Engineer: The surface our binder covers is a patch of strands and loops, with a helical stretch alongside, on a PKD domain-containing protein from Runella. The binder is a 66-residue minibinder.

Target sequence: MERGRTDTLRGIYKLLILWGLVLLMGCETFQKVDFQEERCRQAPAGTIAAAKGENLRWEFSLTGISNTVETEPIRVVWTIEGKAFAAQRVSYQFDKRGEQKITVVLTNRCLMQTTRETTITVN

Starting binder sequence: MTKAEVEEYAWNPPDDPRNRRLGAIVYRGYLEPDFAEARRKVIEYGREVGDEELARKYLELLEILQ

The two are predicted to dock like this:
Amino acid sequence: MERGRTDTLRGIYKLLILWGLVLLMGCETFQKVDFQEERCRQAPAGTIAAAKGENLRWEFSLTGISNTVETEPIRVVWTIEGKAFAAQRVSYQFDKRGEQKITVVLTNRCLMQTTRETTITVN
Amino acid sequence: MTKAEVEEYAWNPPDDPRNRRLGAIVYRGYLEPDFAEARRKVIEYGREVGDEELARKYLELLEILQ
């Protein structure tokens, strides 16, 4: 009398509890991932400013720098004539005249990146 | 610690508000560069949060970077 119904209900109840626990764990994990992904969806922004100095010397900097978190730093790496410079501002002496491509990569702490390029004419 | 190790530490410090803020101050001072301003900000922050011992550790990191 009690055996048939009670055993069936205990079996179903245990399965429902197990599925409930899986859903709860999944929801919490999903919320954490979505929140972190939201913070990391925006790459830093900035604009190259290039100023000609004397002779073949040029100065490069970034203007309008922004990122997802105002107090967080950004990593700035320039590539000029195949050389890398980790600095927000770079004063560079070019080896040769002509068109030169300047690349800068901005990276935030969430590893989101923005690449900017410009071409100058070194006279 | 080497300058490269200090740079990386400031970029990715222990994950708590004070270390993250101090790391950001140090890294930005290195990046600008403006070490005098970075030292001033580290000292001010240590006084603000009442943890001058932690601020002193980050001042040592700044000296290595300089």
């Amino acid at each position: 009398m009690e055996r048939g119904r009670t055993d069936t209900l205990r079996g179903i109840y245990k399965l429902l509890i197990l599925w409930g626990l899986v859903l709860l764990m999944g929801c919490e994990t999903f919320q954490k991932v979505d929140f972190q992904e939201e913070r990391c969806r925006q790459a830093p922004a900035g604009t190259i400013a290039a100023a000609k100095g004397e002779n073949l010397r040029w100065e490069f900097s970034l203007t309008g720098i922004s990122n997802t978190v105002e107090t967080e730093p950004i990593r700035v790496v320039w590539t000029i004539e195949g050389k890398a410079f980790a600095a927000q501002r770079v004063s560079y002496q070019f080896d040769k005249r002509g068109e030169q491509k300047i690349t800068v990569v901005l990276t935030n702490r969430c590893l989101m990146q923005t690449t900017r390029e410009t071409t100058i004419t070194v006279n | 610690m080497t300058k490269a190790e200090v740079e990386e530490y400031a970029w990715n410090p222990p994950d708590d508000p004070r270390n993250r803020r101090l790391g950001a101050i140090v890294y930005r001072g290195y990046l600008e560069p403006d070490f005098a301003e970075a030292r001033r900000k580290v000292i001010e922050y240590g006084r603000e949060v009442g943890d001058e011992e932690l601020a002193r550790k980050y001042l040592e990191l700044l000296e290595i970077l300089q």

Analyst: Every structure and binding effect here is computed, not measured in a laboratory. The starting binder has no reliably predicted position on the target.

Engineer: Is combining R20S, A24F and Y27W, in the binder's second helix, a gain-of-affinity change?

Analyst: No, it reduces predicted affinity. It removes a charge and adds aromatic bulk, but neither version docks convincingly, so contacts cannot explain the decline.

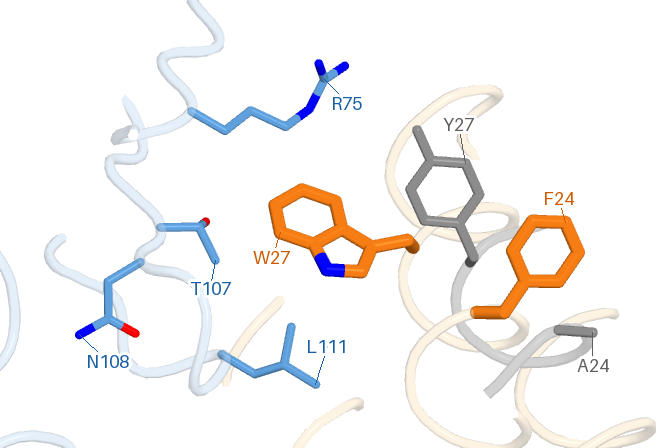
Y27W and A24F near target R75, T107 and N108, with old side chains gray, new ones orange and target residues blue. Here and below, any dashes link polar atoms that lie close in one sampled model; a bond that most other predictions lack is treated as absent in the text.

Engineer: With E8Y in the first helix and G23A in the second, does the binder attach better?

Analyst: No, it is predicted to attach less well. The placement stays uncertain, and neither substitution can be singled out.

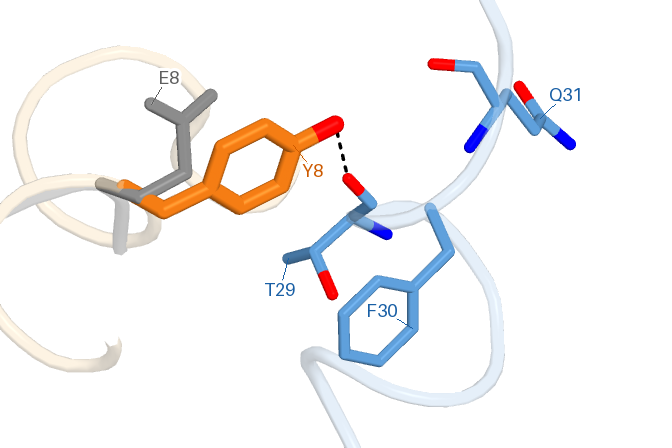
E8Y near target T29, F30 and Q31.

Engineer: Categorise Y27W alone: affinity-enhancing, reducing or neutral.

Analyst: Affinity-reducing, in the prediction. The larger ring brings no dependable interface, and no contacts show why it fares worse.

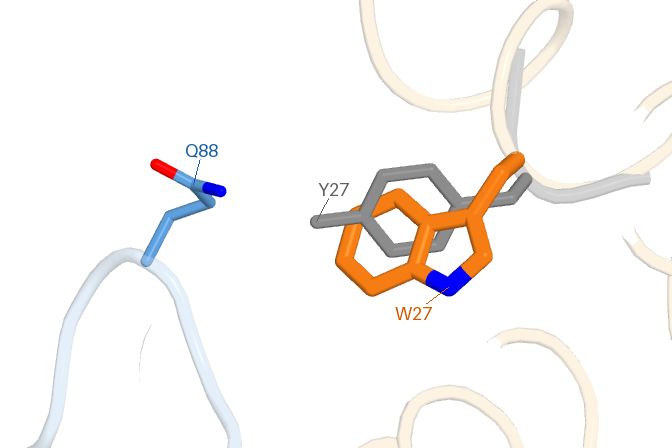
Y27W near target Q88.

Engineer: Is binding preserved with E8H and A10K, both in the first helix?

Analyst: No, predicted binding is reduced. The pair makes that helix more positive, but without a settled pose I cannot tie this to any target residue.

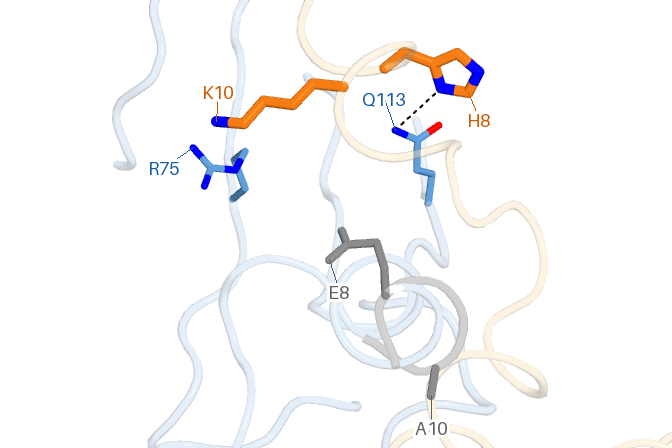
E8H and A10K near target R75 and Q113.

Engineer: Is E7Q, in the same helix, a gain-of-affinity substitution?

Analyst: No, computed affinity falls. A negative charge goes while the size stays similar, and the docking remains unresolved. The starting sequence is still the best design so far.

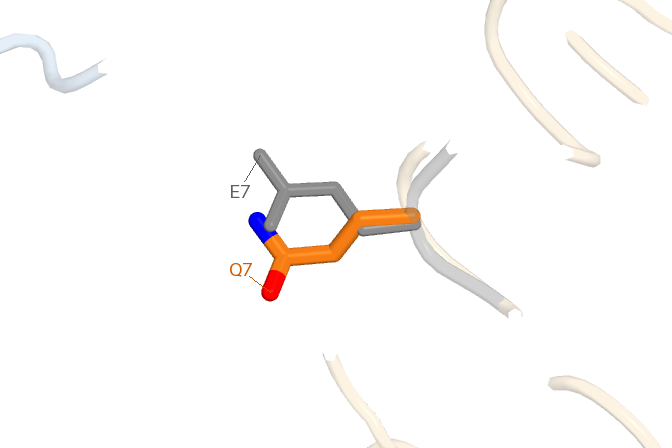
E7Q, with no target residue close enough to be drawn.

Engineer: After A10V, does the binder attach better?

Analyst: Yes, it is predicted to attach better. A defined pose appears, with a backbone hydrogen bond between binder V10 and target R109. That bond does not use the valine side chain, which may instead help by steadying the binder's own packing. This becomes the best design so far.

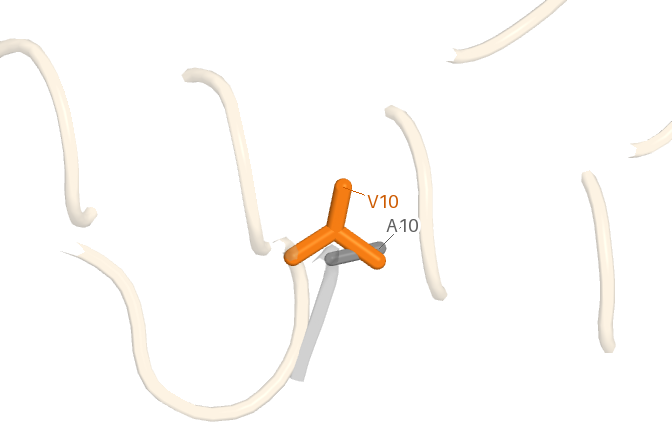
A10V, with no target residue near enough to be shown.

Engineer: How would you categorise W11P, next door?

Analyst: Strongly affinity-reducing, as modelled. Binder W11 lies against target P73, I74, R75, N108 and R109, and makes a backbone hydrogen bond with R109. With proline the pose dissolves. Proline lacks the broad ring and can distort a helix, and either could matter.

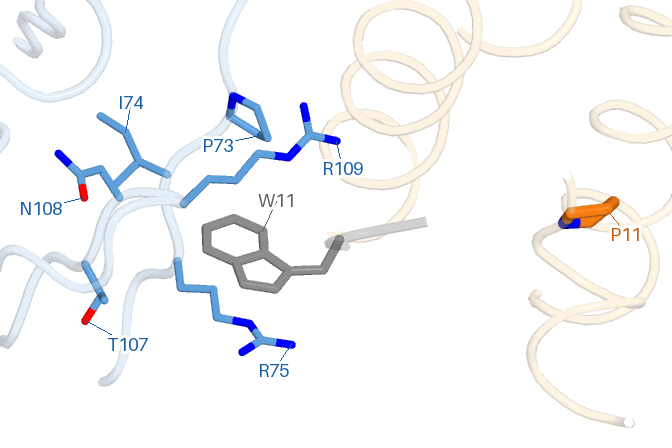
W11P among target P73, I74, R75, N108 and R109.

Engineer: Is binding preserved with A24N, in the second helix?

Analyst: No, predicted binding drops sharply. Binder A24 rests on target P73, whereas the asparagine version has no reliable placement. A larger, polar group probably fits poorly against that nonpolar ring.

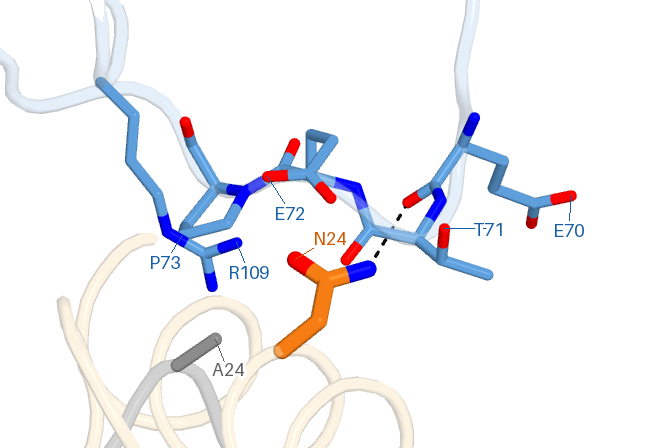
A24N beside target E70 to P73 and R109.

Engineer: Is R28Y, one turn along, a gain-of-affinity substitution?

Analyst: No, it greatly reduces predicted affinity. Binder R28 hydrogen-bonds to the backbone of target E70 and E72 and leans on T71. Tyrosine leaves the docking uncertain, probably because its single hydroxyl cannot replace arginine's several donors along this acidic loop.

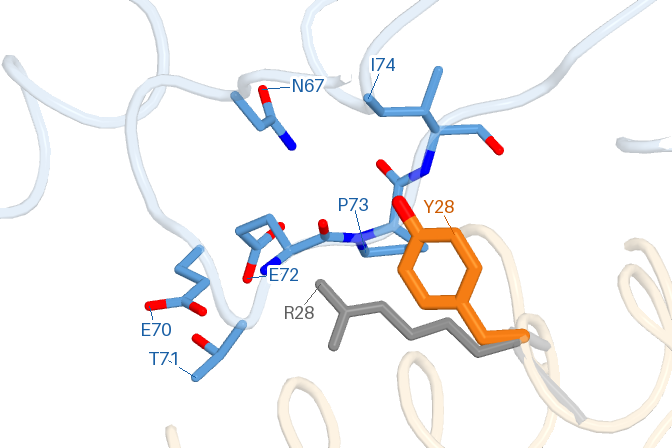
R28Y beside target N67 and E70 to I74.

Engineer: Does the binder attach better after L31M, further along that helix?

Analyst: Yes, modelled attachment improves. Leucine touches target A87 and Q88. Methionine keeps both, reaches V76 and A86, and adds a backbone-to-backbone hydrogen bond with Q88. Its longer, flexible chain seems to seat the helix better: binder Y27 gains a hydrogen bond to target R75, binder R28 meets target P73, and binder P33 gains a backbone hydrogen bond with target R89. M31 joins V10 in the best design so far.

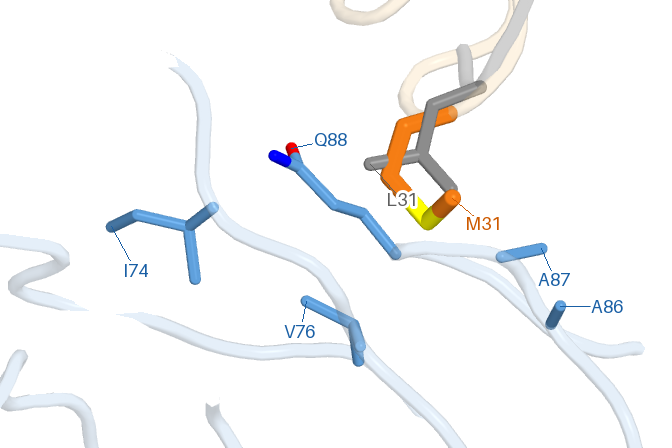
L31M with target V76, A86, A87 and Q88.

Engineer: Which category does Y27H fall into?

Analyst: Affinity-reducing, by prediction. Histidine still lies against target P73 and R75 but loses tyrosine's hydrogen bond to R75. Binder V10 and R20 also lose their backbone hydrogen bonds with target R109, and binder A24 leaves target P73. Those losses apparently outweigh a new salt bridge from binder E7 to target R75 and a backbone bond between binder E32 and target R89.

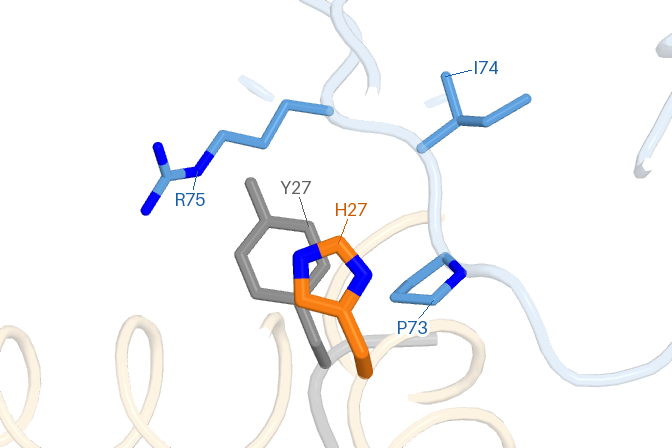
Y27H with target P73, I74 and R75.

Engineer: Is binding preserved in the A24K variant?

Analyst: No, computed binding is much reduced. Alanine's contact with target P73 gives way to an unsettled pose. Together with the asparagine result, this suggests little room for a larger, polar side chain, even a positive one near an acidic loop.

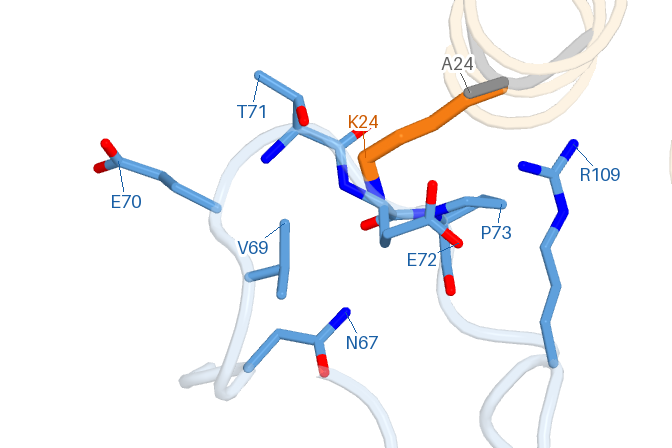
A24K beside target E70 to P73 and R109.

Engineer: Is E7K a gain-of-affinity substitution?

Analyst: No, predicted affinity falls steeply. Binder E7 only grazes target R75, yet with lysine no dependable pose remains. A positive charge near that arginine may be repelled. Glutamine also fared worse here, consistent with the negative charge being useful.

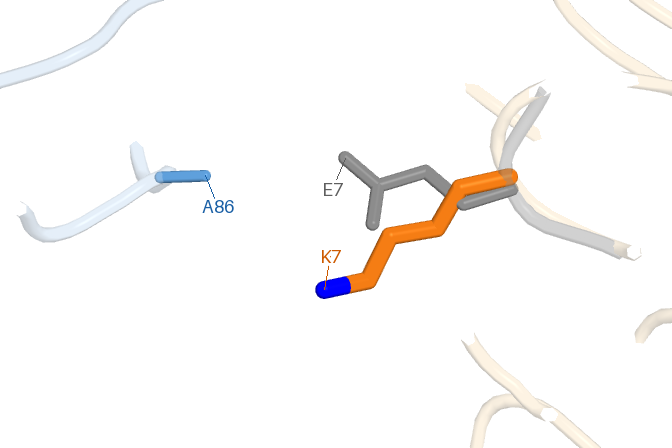
E7K near target A86.

Engineer: With Y27H and E32W together, both in the second helix, does the binder attach better?

Analyst: Yes, it is predicted to attach better. Binder H27 again keeps the packing on target P73 and R75 without the hydrogen bond, and binder E7 bridges to R75. Position 32 trades a salt bridge and backbone hydrogen bond with target R89 for tryptophan packing against target I65 and Q88.

Elsewhere, binder R20 is no longer close to the like charge of target R39, while binder R21 leaves target T71 and binder R28 loses its bond to target E70. Since Y27H alone fared worse, the new aromatic contact probably drives the gain, at least alongside histidine. Both substitutions enter the best design so far.

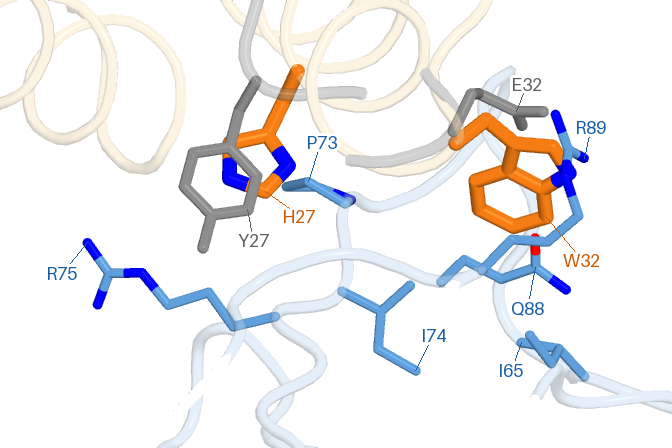
Y27H and E32W with target I65, P73, R75, Q88 and R89.

Engineer: Categorise R21E, earlier in that helix.

Analyst: Strongly affinity-reducing, in the prediction. Binder R21 only brushes target E70, but glutamate leaves no trustworthy pose. Repulsion from E70 is possible, though so faint a contact hardly explains the size of the loss.

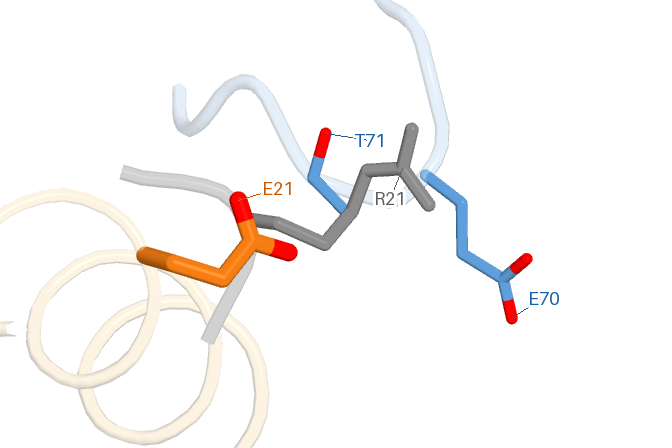
R21E near target E70 and T71.

Engineer: Is binding preserved when R21E comes with W32F and, in the following loop, P33G?

Analyst: Preserved and improved, as modelled. Binder E21 now forms a salt bridge with target R39, replacing arginine's faint contact with target E70. Phenylalanine keeps tryptophan's packing on target I65 and Q88, while glycine gives up proline's light touch on target R89. Binder R28 regains hydrogen bonds to the backbone of target E70 and E72, and packs against T71.

A smaller ring and a more flexible loop may let the helix settle so that E21 finds its partner. R21E evidently depends on its context, and no single substitution can take the credit. All three carry into the best design so far.

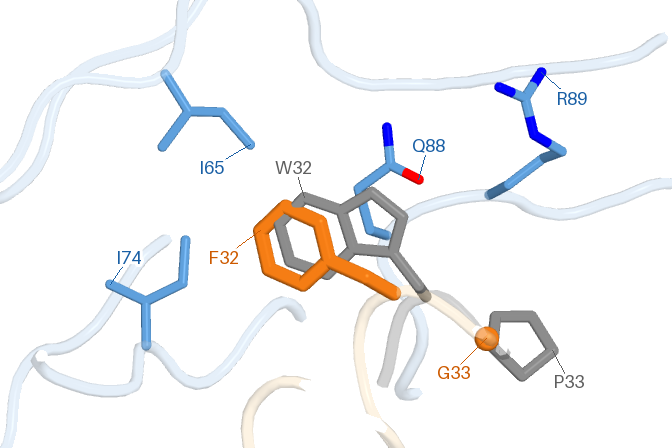
W32F and P33G with target I65, Q88 and R89.

Engineer: Is W11Y with H27L a gain-of-affinity combination?

Analyst: No, it greatly reduces predicted affinity. Binder W11 and H27 both press on target P73 and R75, and after the swap the placement is unreliable. A smaller ring at 11 and no ring at 27 may cover that patch poorly, but their effects cannot be separated.

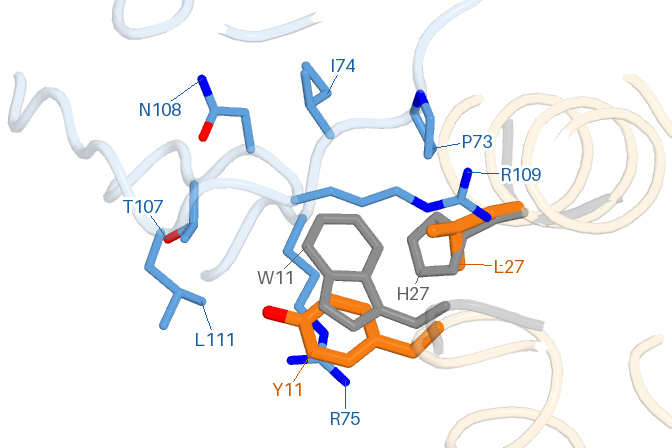
W11Y and H27L with target P73, I74, R75, N108 and R109.

Engineer: After W11H and F32S, does the binder attach better?

Analyst: No, it is predicted to attach far less well, and has no settled pose. Histidine offers less surface than tryptophan to the target patch around P73 and R109, and serine is probably too small and polar to replace phenylalanine against target I65 and Q88. Either could be responsible.

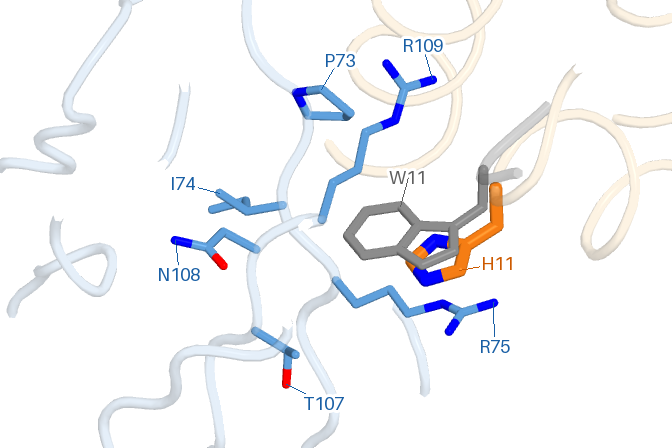
W11H with target P73, I74, R75, N108 and R109.

Engineer: And the category for F32M?

Analyst: Strongly affinity-reducing, as computed. Methionine keeps the contact with target Q88 but loses I65. Binder R28 also loses its hydrogen bond to target E72 and its packing on E72 and P73. Both tryptophan and phenylalanine reach I65, so a flat, rigid ring seems to matter beyond being nonpolar.

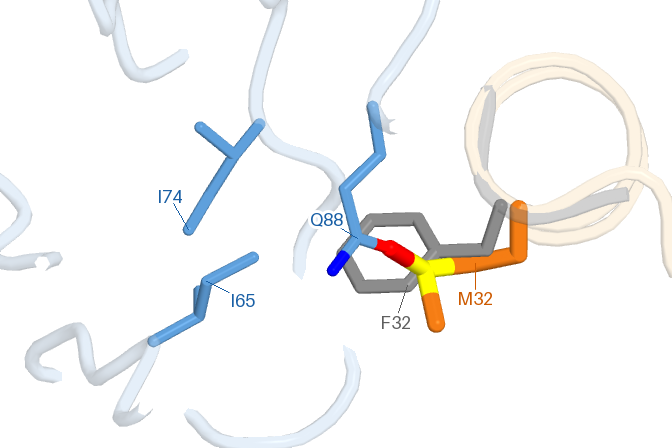
F32M with target I65, I74 and Q88.

Engineer: Which design is best overall?

Analyst: The one carrying A10V, R21E, Y27H, L31M, E32F and P33G relative to the start. Its predicted binding is far better, and its interface is confidently modelled.

Final binder sequence: MTKAEVEEYVWNPPDDPRNRELGAIVHRGYMFGDFAEARRKVIEYGREVGDEELARKYLELLEILQ

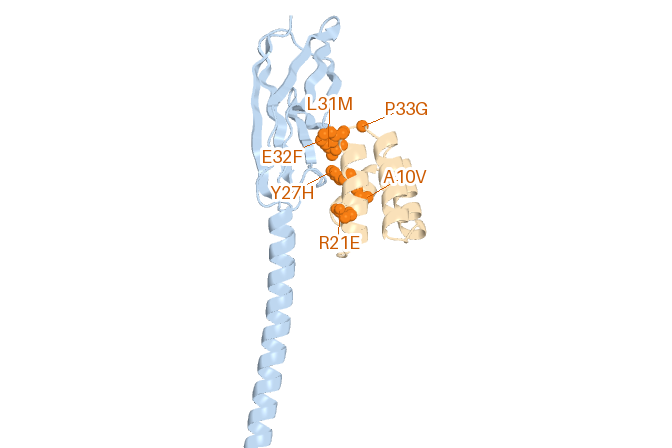
The whole final complex, with the target pale blue, the binder pale orange and side chains that differ from the start as orange spheres.

Engineer: What does this target want from a binder?

Analyst: The predictions favor close packing around target P73 and R75: a broad tryptophan at binder 11, a small alanine at 24 and a ring at 27, where histidine comes out ahead only alongside an aromatic residue at 32. They favor valine at binder 10, whose backbone bonds to target R109, and arginine at 28 for the backbone of target E70 and E72. Further along, they favor methionine at binder 31 against target V76 and A87, and an aromatic ring at 32 spanning target I65 and Q88.

Acidic side chains suit the target's arginines, with binder E7 and E8 pairing with R75 and binder E21 with R39, although E21 is favored only in the company of F32 and G33. The predictions argue against a positive charge at binder 7, larger polar residues at 24, and replacing W11, R28 or the ring at 32.